# Shaping a minibinder against an Enterococcus fructose PTS IIA component

A methionine on a target loop lies against two phenylalanines and a lysine of the starting binder. It belongs to the IIA component of a fructose-subfamily phosphotransferase system (PTS) from Enterococcus, and the site spans this loop and a neighbouring helix. The 70-residue minibinder covers both with its second and third helices.

Target sequence: MITEEYIFVDSLLKNKAEALSFLAKESKRQGDATNVSEVEAAFILREEQGSTGMMDGFAIPHAKSSVIRRPFISVIKLREAIDWDSLDGQKIHTIIAMFIPENEAGTTHLTILSQVARMLMKEEFKKAIQAATSKTAVLQAMNQYLEGN

Starting binder: ESLLEQAIREYKELTERVKEKNPEVAKIADDLLDDIKEEIEENGDDDKFDEKFVIKILFFVIDYMPEILN

Modelled complex:
Amino acid sequence: MITEEYIFVDSLLKNKAEALSFLAKESKRQGDATNVSEVEAAFILREEQGSTGMMDGFAIPHAKSSVIRRPFISVIKLREAIDWDSLDGQKIHTIIAMFIPENEAGTTHLTILSQVARMLMKEEFKKAIQAATSKTAVLQAMNQYLEGN
Amino acid sequence: ESLLEQAIREYKELTERVKEKNPEVAKIADDLLDDIKEEIEENGDDDKFDEKFVIKILFFVIDYMPEILN
Repeated sequence: MITEEYIFVDSLLKNKAEALSFLAKESKRQGDATNVSEVEAAFILREEQGSTGMMDGFAIPHAKSSVIRRPFISVIKLREAIDWDSLDGQKIHTIIAMFIPENEAGTTHLTILSQVARMLMKEEFKKAIQAATSKTAVLQAMNQYLEGN
Repeated sequence: ESLLEQAIREYKELTERVKEKNPEVAKIADDLLDDIKEEIEENGDDDKFDEKFVIKILFFVIDYMPEILN
């Protein structure tokens, strides 16, 4: 569900649009999506239905599209926090992005969202991800709360 | 009749409607709600618990469920 190839630390992205564009480009560059513009549009469409900015500096953007080849999660830890219209007004320092193929069974989207929601309910996870400075440390924190890794 | 209580009620009602068409999705939704209720019970007396986050997650799922019914 997540690998170090989709974990980015110390990233300098200026705003939400740039972060979503980066995620879309990476999904194609790594061979998991077939069209950048379609993935980017799927992220934007979801954001327009309600901001994915959460609490404590986390955002959980997600894209459902027919051009996404498999379900997966990407994590970006930002060097400088950016605005994401979050629930508590805090800028976002950590992005947990979800990619969902449109032709997957209806359970895939809810399963992934449920796993991410459970992570964000745990203070020990939020502390571990905030303290992590390497892809390996981020992956270790994620693996404690994800099934199938 | 707090916003949290409303969100839980709507979540349960929608999960029951989904159950006949997609029992696997209903089980995932029920299990998530059980975990949320456990977190509320463990941390509800401690105002460090973030009710706004839980409400947002519940409504994310509520908004997603109609796609499954279609």

All structures and outcomes here are computed predictions, not experimental results. Each variant is made from and compared with the reference, the best design so far.

## 1. D35W/F53K

Binder Asp35, on helix 2, forms a salt bridge with target Arg118. Phe53, on helix 3, nestles among target Met54, Met55, Leu120 and Met121. Variant D35W/F53K behaves as a compromised binder in the prediction and is dropped. It has no reliable pose. Burying a charge among greasy side chains is a plausible cause, but the two mutations are not separated.

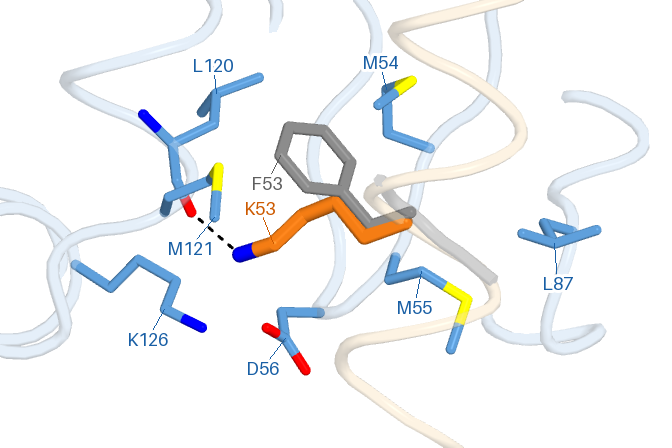
F53K near target Met54, Met55, Leu120 and Met121, with the old side chain gray, the new one orange and target residues blue. Each close-up shows one of several predicted models, with close polar atoms joined by dashes; a bond that most other predictions lack is treated as absent in the text.

## 2. V25S/F49K

Binder Val25, on helix 2, rests on target Gly106 and Thr107, while Phe49, on helix 3, makes no lasting contact. I'd call V25S/F49K a predicted winner for binding, and it becomes the reference. Ser25 hydrogen-bonds to target Thr107, and Lys49 lies against target Met55. Either change could supply the gain.

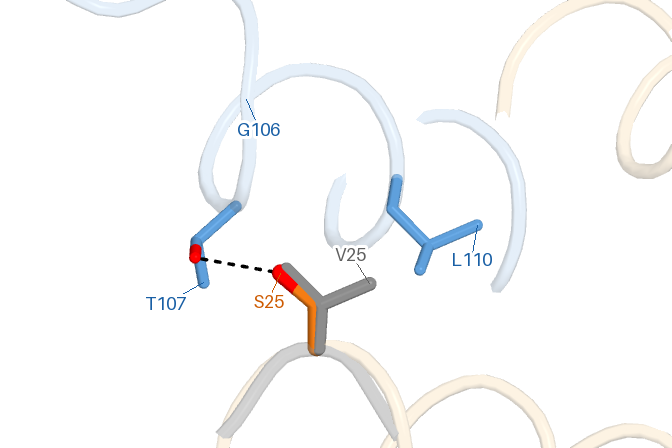
V25S beside target Gly106, Thr107 and Leu110.

## 3. L32M

Binder Leu32, on helix 2, touches target Ser114 and Arg118. Under L32M, predicted affinity moves downward, so leucine stays. Methionine keeps only the Ser114 contact. A branched side chain may fill this spot better than a flexible, linear one.

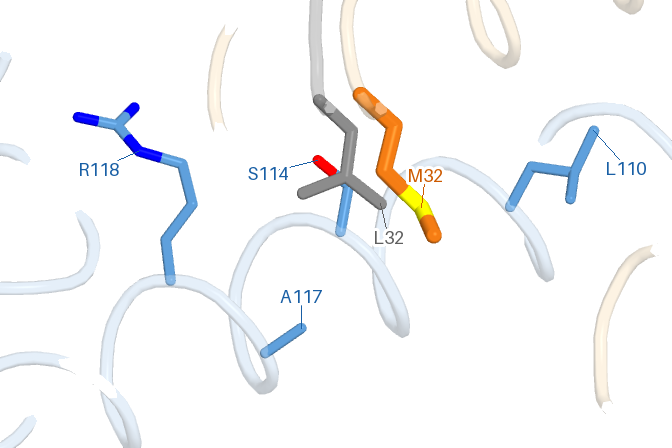
L32M beside target Ser114, Ala117 and Arg118.

## 4. I36N

Binder Ile36, on helix 2, leans on target Met121. The model says I36N weakens the interface, and it is discarded. Asparagine still reaches Met121, but its polar amide is probably a poor partner for that hydrophobic side chain.

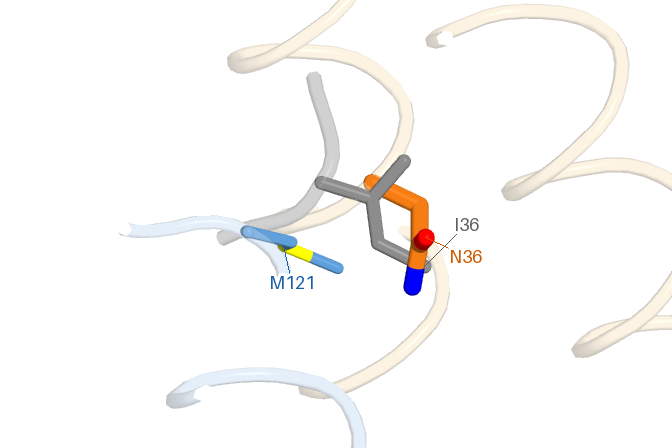
I36N beside target Met121.

## 5. V61F

Binder Val61, on helix 3, contacts target Leu110. The V61F variant is predicted to bind about as well as the reference, which stands. The ring adds target Leu113 and Ser114, while binder Tyr64 stops resting on target Gly106. Touching more of the target does not automatically help.

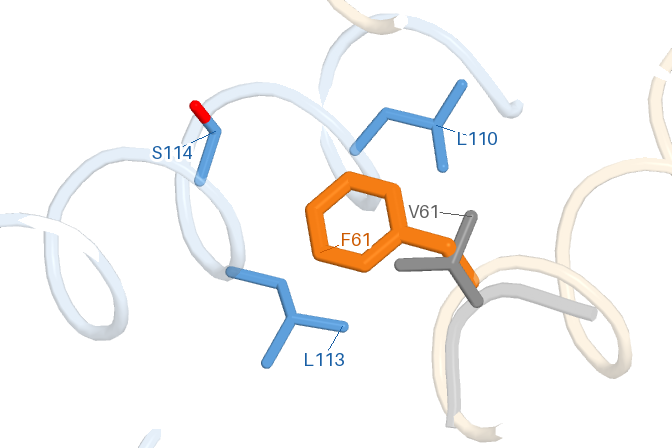
V61F against target Leu110, Leu113 and Ser114.

## 6. F53Y

Binder Phe53 sits among target Met54, Met55, Ala117, Leu120 and Met121. Variant F53Y behaves in the model as a binder equivalent to the reference and is not kept. Tyrosine preserves these contacts and hydrogen-bonds to the Ala117 backbone. That bond may only repay the cost of stripping water from the hydroxyl.

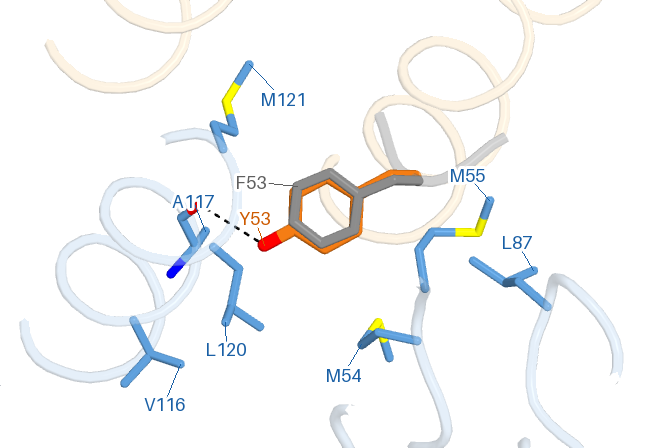
F53Y among target Met54, Met55, Ala117, Leu120 and Met121.

## 7. S25A

Binder Ser25 hydrogen-bonds to target Thr107. I'd call S25A neutral for predicted binding, and serine stays. Alanine only grazes target Thr107 and Leu110, so the bond seems dispensable. The gain in variant 2 may instead come from removing valine or from F49K.

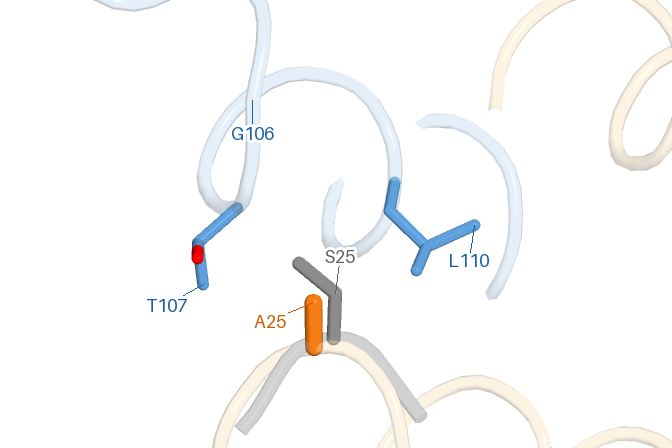
S25A beside target Thr107 and Leu110.

## 8. L32Q/E39T

Binder Leu32 meets target Ser114 and Arg118. Further along helix 2, Glu39 touches target Met121 and forms a salt bridge with target Lys122. Under L32Q/E39T, predicted affinity moves sharply downward, and the pair is rejected. No dependable pose emerges. Losing hydrophobic packing and a charge pair together may loosen helix 2.

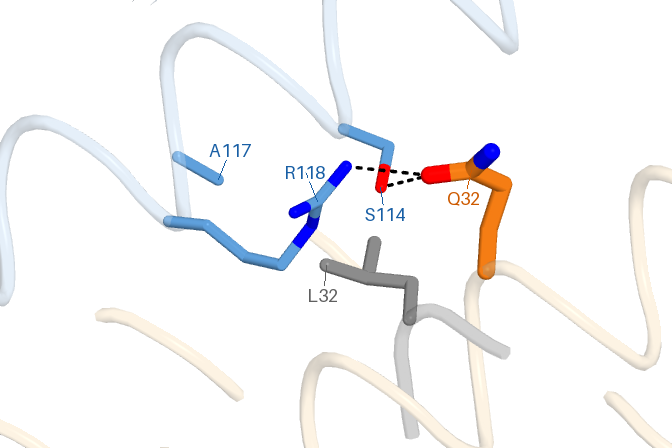
L32Q near target Ser114, Ala117 and Arg118.

## 9. K56L/F60Y

On helix 3, binder Lys56 hydrogen-bonds to the backbone of target Ser51 and Gly53 and lies along Met54 and Leu87. Binder Phe60 contacts target Arg46, Thr52, Met54, Ile60 and Leu113. The model says K56L/F60Y weakens the interface, so neither mutation is kept.

Tyrosine bonds to target His62 and the backbone of target Ile60. Leucine touches target Met54, Met55 and Leu87, but its side chain cannot donate hydrogen bonds to the loop, which may explain the loss.

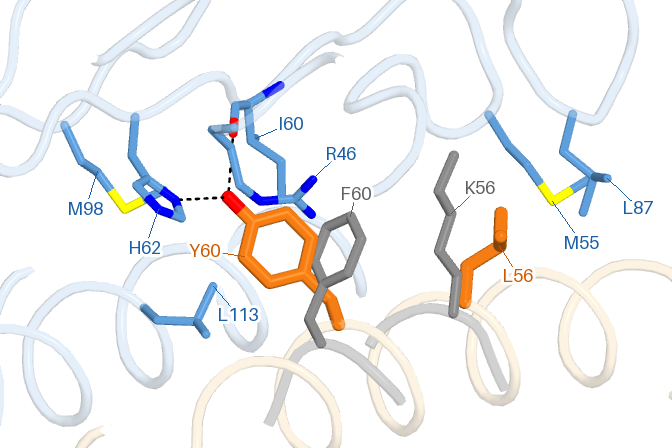
K56L and F60Y among target Met55, Ile60, His62 and Leu87.

## 10. I57Q

Binder Ile57, on helix 3, sits against target Ala117. The I57Q variant is predicted to be a far worse binder than the reference and is dropped. Glutamine still touches Ala117 and even bonds to its backbone. That probably cannot compensate for burying an amide in hydrophobic surroundings.

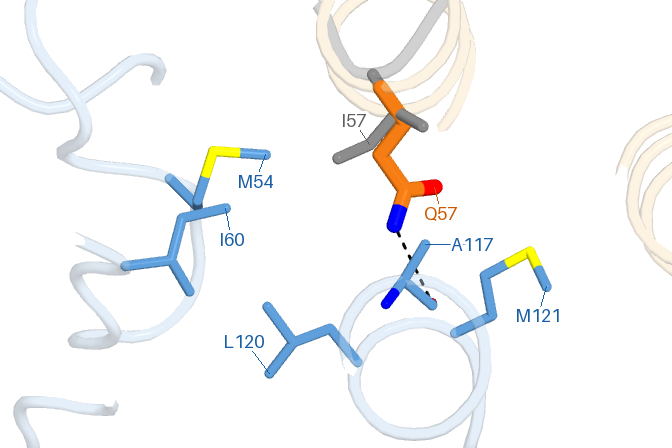
I57Q among target Met54, Ala117 and Leu120.

## 11. Y64L

Binder Tyr64, on helix 3, bonds to the backbone of target Ala105 and Gly106 and touches Gly106 and His109. Variant Y64L behaves as an improved binder in the prediction and becomes the reference. Leucine lies against target His109 and Leu110. Elsewhere, binder Asn22 gains a hydrogen bond to target Thr107, and binder Glu67 settles against target Lys64. Removing the bulky ring may let this end of the interface seat better.

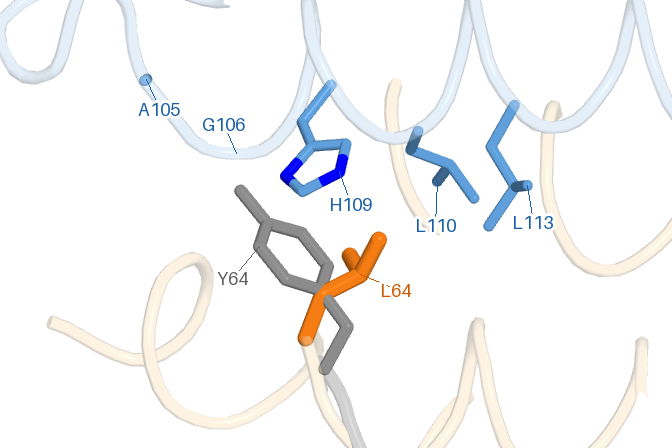
Y64L beside target Ala105, Gly106, His109 and Leu110.

## 12. E67M

Binder Glu67, late in helix 3, forms a salt bridge with target Lys64. I'd call E67M neutral for modelled binding, and glutamate remains. Methionine touches the lysine without pairing charges. The bridge apparently adds little, as is common where water competes.

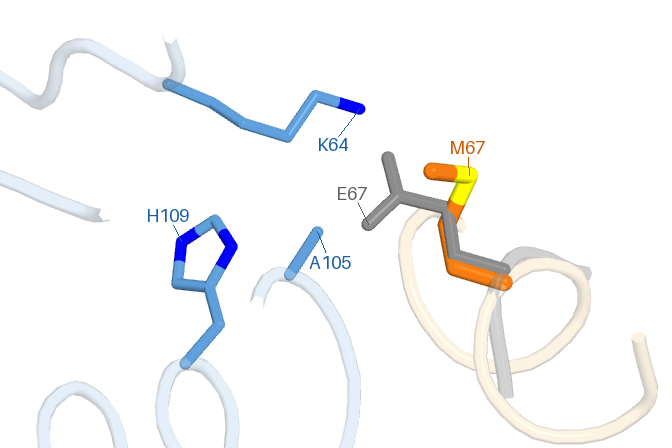
E67M near target Lys64, Ala105 and His109.

## 13. F60Y

Binder Phe60 now contacts target Arg46, Thr52, Met54, Ile60, His62 and Leu113. Under F60Y alone, predicted affinity does not move appreciably, and the reference holds. Tyrosine bonds to target His62 and His109 but gives up several of the old contacts, apparently an even trade. This points to K56L as the liability in variant 9, although the reference has since changed.

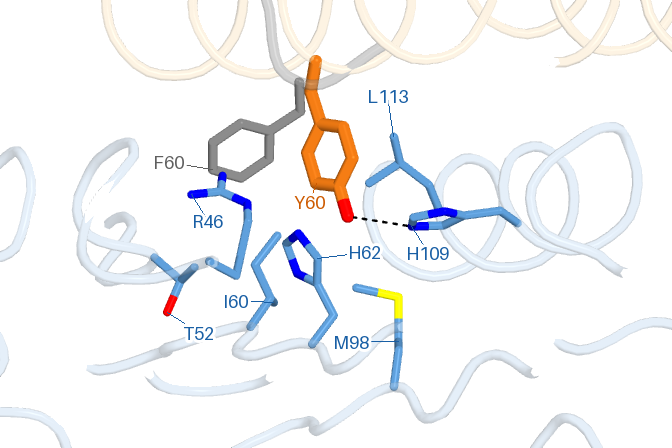
F60Y among target His62, His109 and Leu113.

## 14. I57F

Binder Ile57 touches target Met54 and Ala117. The model says I57F weakens the interface, so isoleucine stays. The ring also reaches target Ile60, Leu113, Val116 and Leu120, but may crowd them. Together with I57Q, this suggests that both size and hydrophobicity matter here.

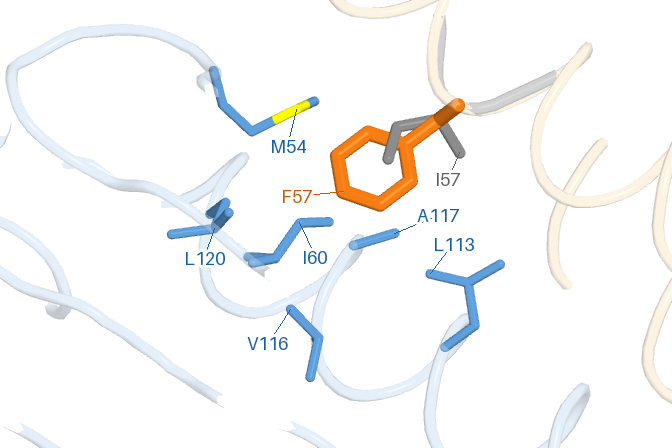
I57F among target Met54, Ile60, Leu113, Val116, Ala117 and Leu120.

## 15. L64T

Binder Leu64 rests on target His109 and Leu110. The L64T variant is predicted to bind about as well as the reference, which keeps leucine. Threonine retains only His109, while binder Val61 picks up target Leu113. The benefit of Y64L may therefore owe more to losing tyrosine than to leucine itself.

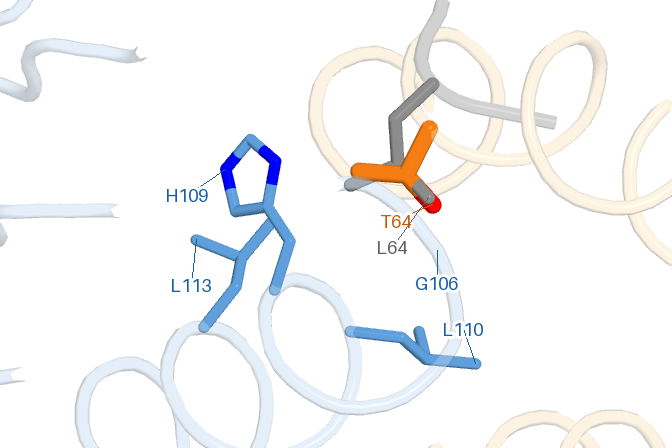
L64T beside target His109, Leu110 and Leu113.

## 16. D35L

Binder Asp35 pairs with the charge of target Arg118. Variant D35L behaves as the reference's equal in predicted binding and is not adopted. Leucine lies against target Arg118 and Met121, perhaps replacing the salt bridge with packing. Binder Leu32 loses its Arg118 contact at no net cost, so that loss alone is unlikely to explain L32M.

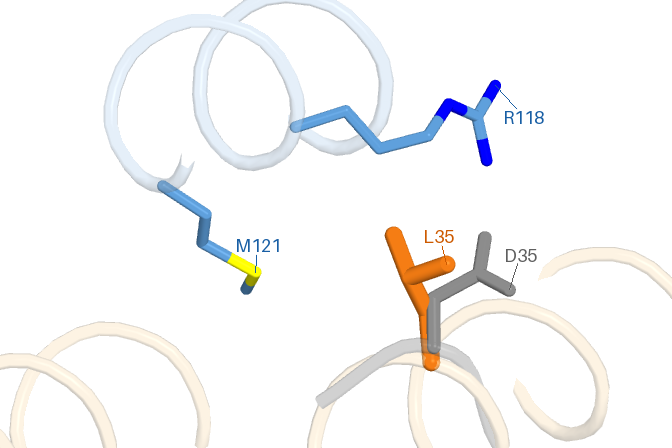
D35L beside target Arg118 and Met121.

## 17. F60M

Binder Phe60 occupies the hollow lined by target Arg46, Thr52, Met54, Ile60, His62 and Leu113. I'd call F60M a winner for predicted binding, and it becomes the reference. Methionine lets go of Arg46 and His62 and keeps the rest. Its flexible chain may suit the hollow better than a rigid ring, though the contacts alone do not explain the gain.

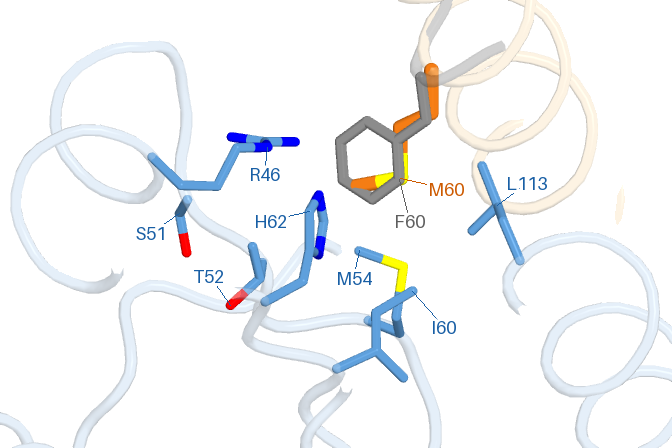
F60M among target Thr52, Met54, Ile60 and Leu113.

## 18. L32Q/I68Y

Binder Leu32 touches target Ser114 and Arg118, and Ile68, on helix 3, covers target Gly106 and Leu110. Under L32Q/I68Y, computed affinity falls steeply, and the reference is unchanged. The binder cannot be placed with confidence. L32Q is the natural suspect because variant 8 shares it, but it is never tested alone.

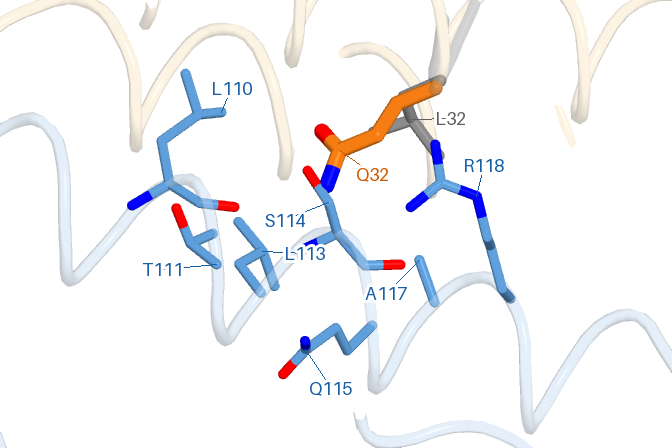
L32Q, overlaid on the earlier design's pose, near target Ser114, Ala117 and Arg118.

## 19. E39Q

Binder Glu39 touches target Met121 and forms a salt bridge with target Lys122. The model says E39Q leaves the interface about as strong, and glutamate stays. Glutamine keeps the Met121 contact and bonds to its backbone. The charge seems optional, which adds to the suspicion of L32Q in variant 8.

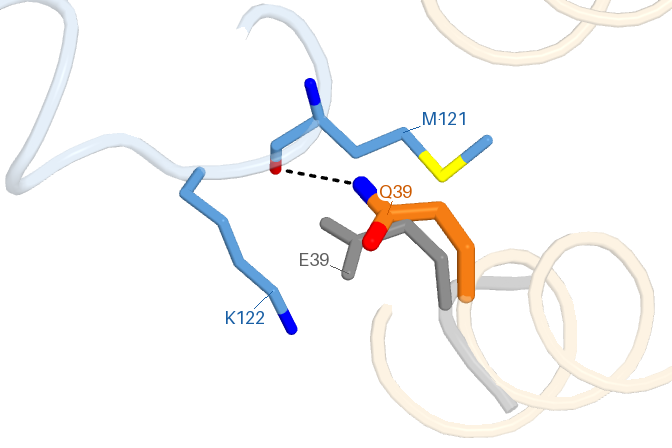
E39Q beside target Met121 and Lys122.

## What the target wants

The best design is variant 17, which carries V25S/F49K/F60M/Y64L. It is predicted to bind far better than the start, with a confidently modelled interface in which binder Lys49 also forms a salt bridge with target Asp56.

Final binder: ESLLEQAIREYKELTERVKEKNPESAKIADDLLDDIKEEIEENGDDDKKDEKFVIKILFMVIDLMPEILN

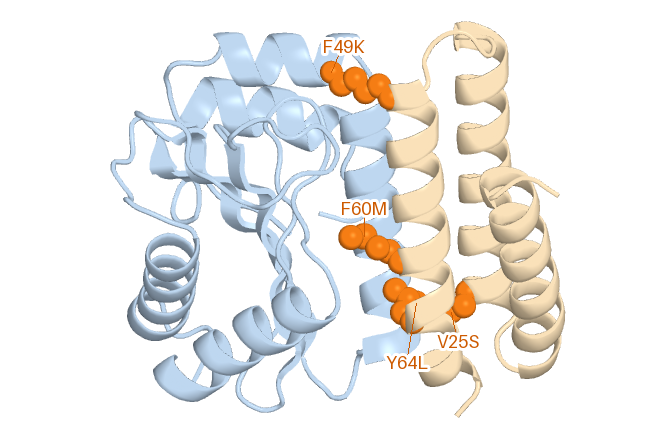
The whole final complex, with the target pale blue, the binder pale orange and side chains that differ from the start as orange spheres.

The predictions favor a hydrophobic core of well-fitted side chains. On binder helix 3, that means an aromatic ring at 53 among the target's methionines, isoleucine at 57 against target Ala117, methionine at 60, and something smaller than tyrosine at 64. Binder Lys56, which bonds to the target loop's backbone, appears worth keeping. On helix 2, they favor Leu32 and Ile36, along with a small residue at 25 in combination with Lys49 on helix 3.

The salt bridges at binder positions 35, 39 and 67 can each be replaced with little predicted effect, and 61 accepts valine or phenylalanine. The predictions argue against polar amides at 36, 57 and probably 32, against methionine at 32, and against a bulky ring at 57, even when the mutation adds contacts or a hydrogen bond.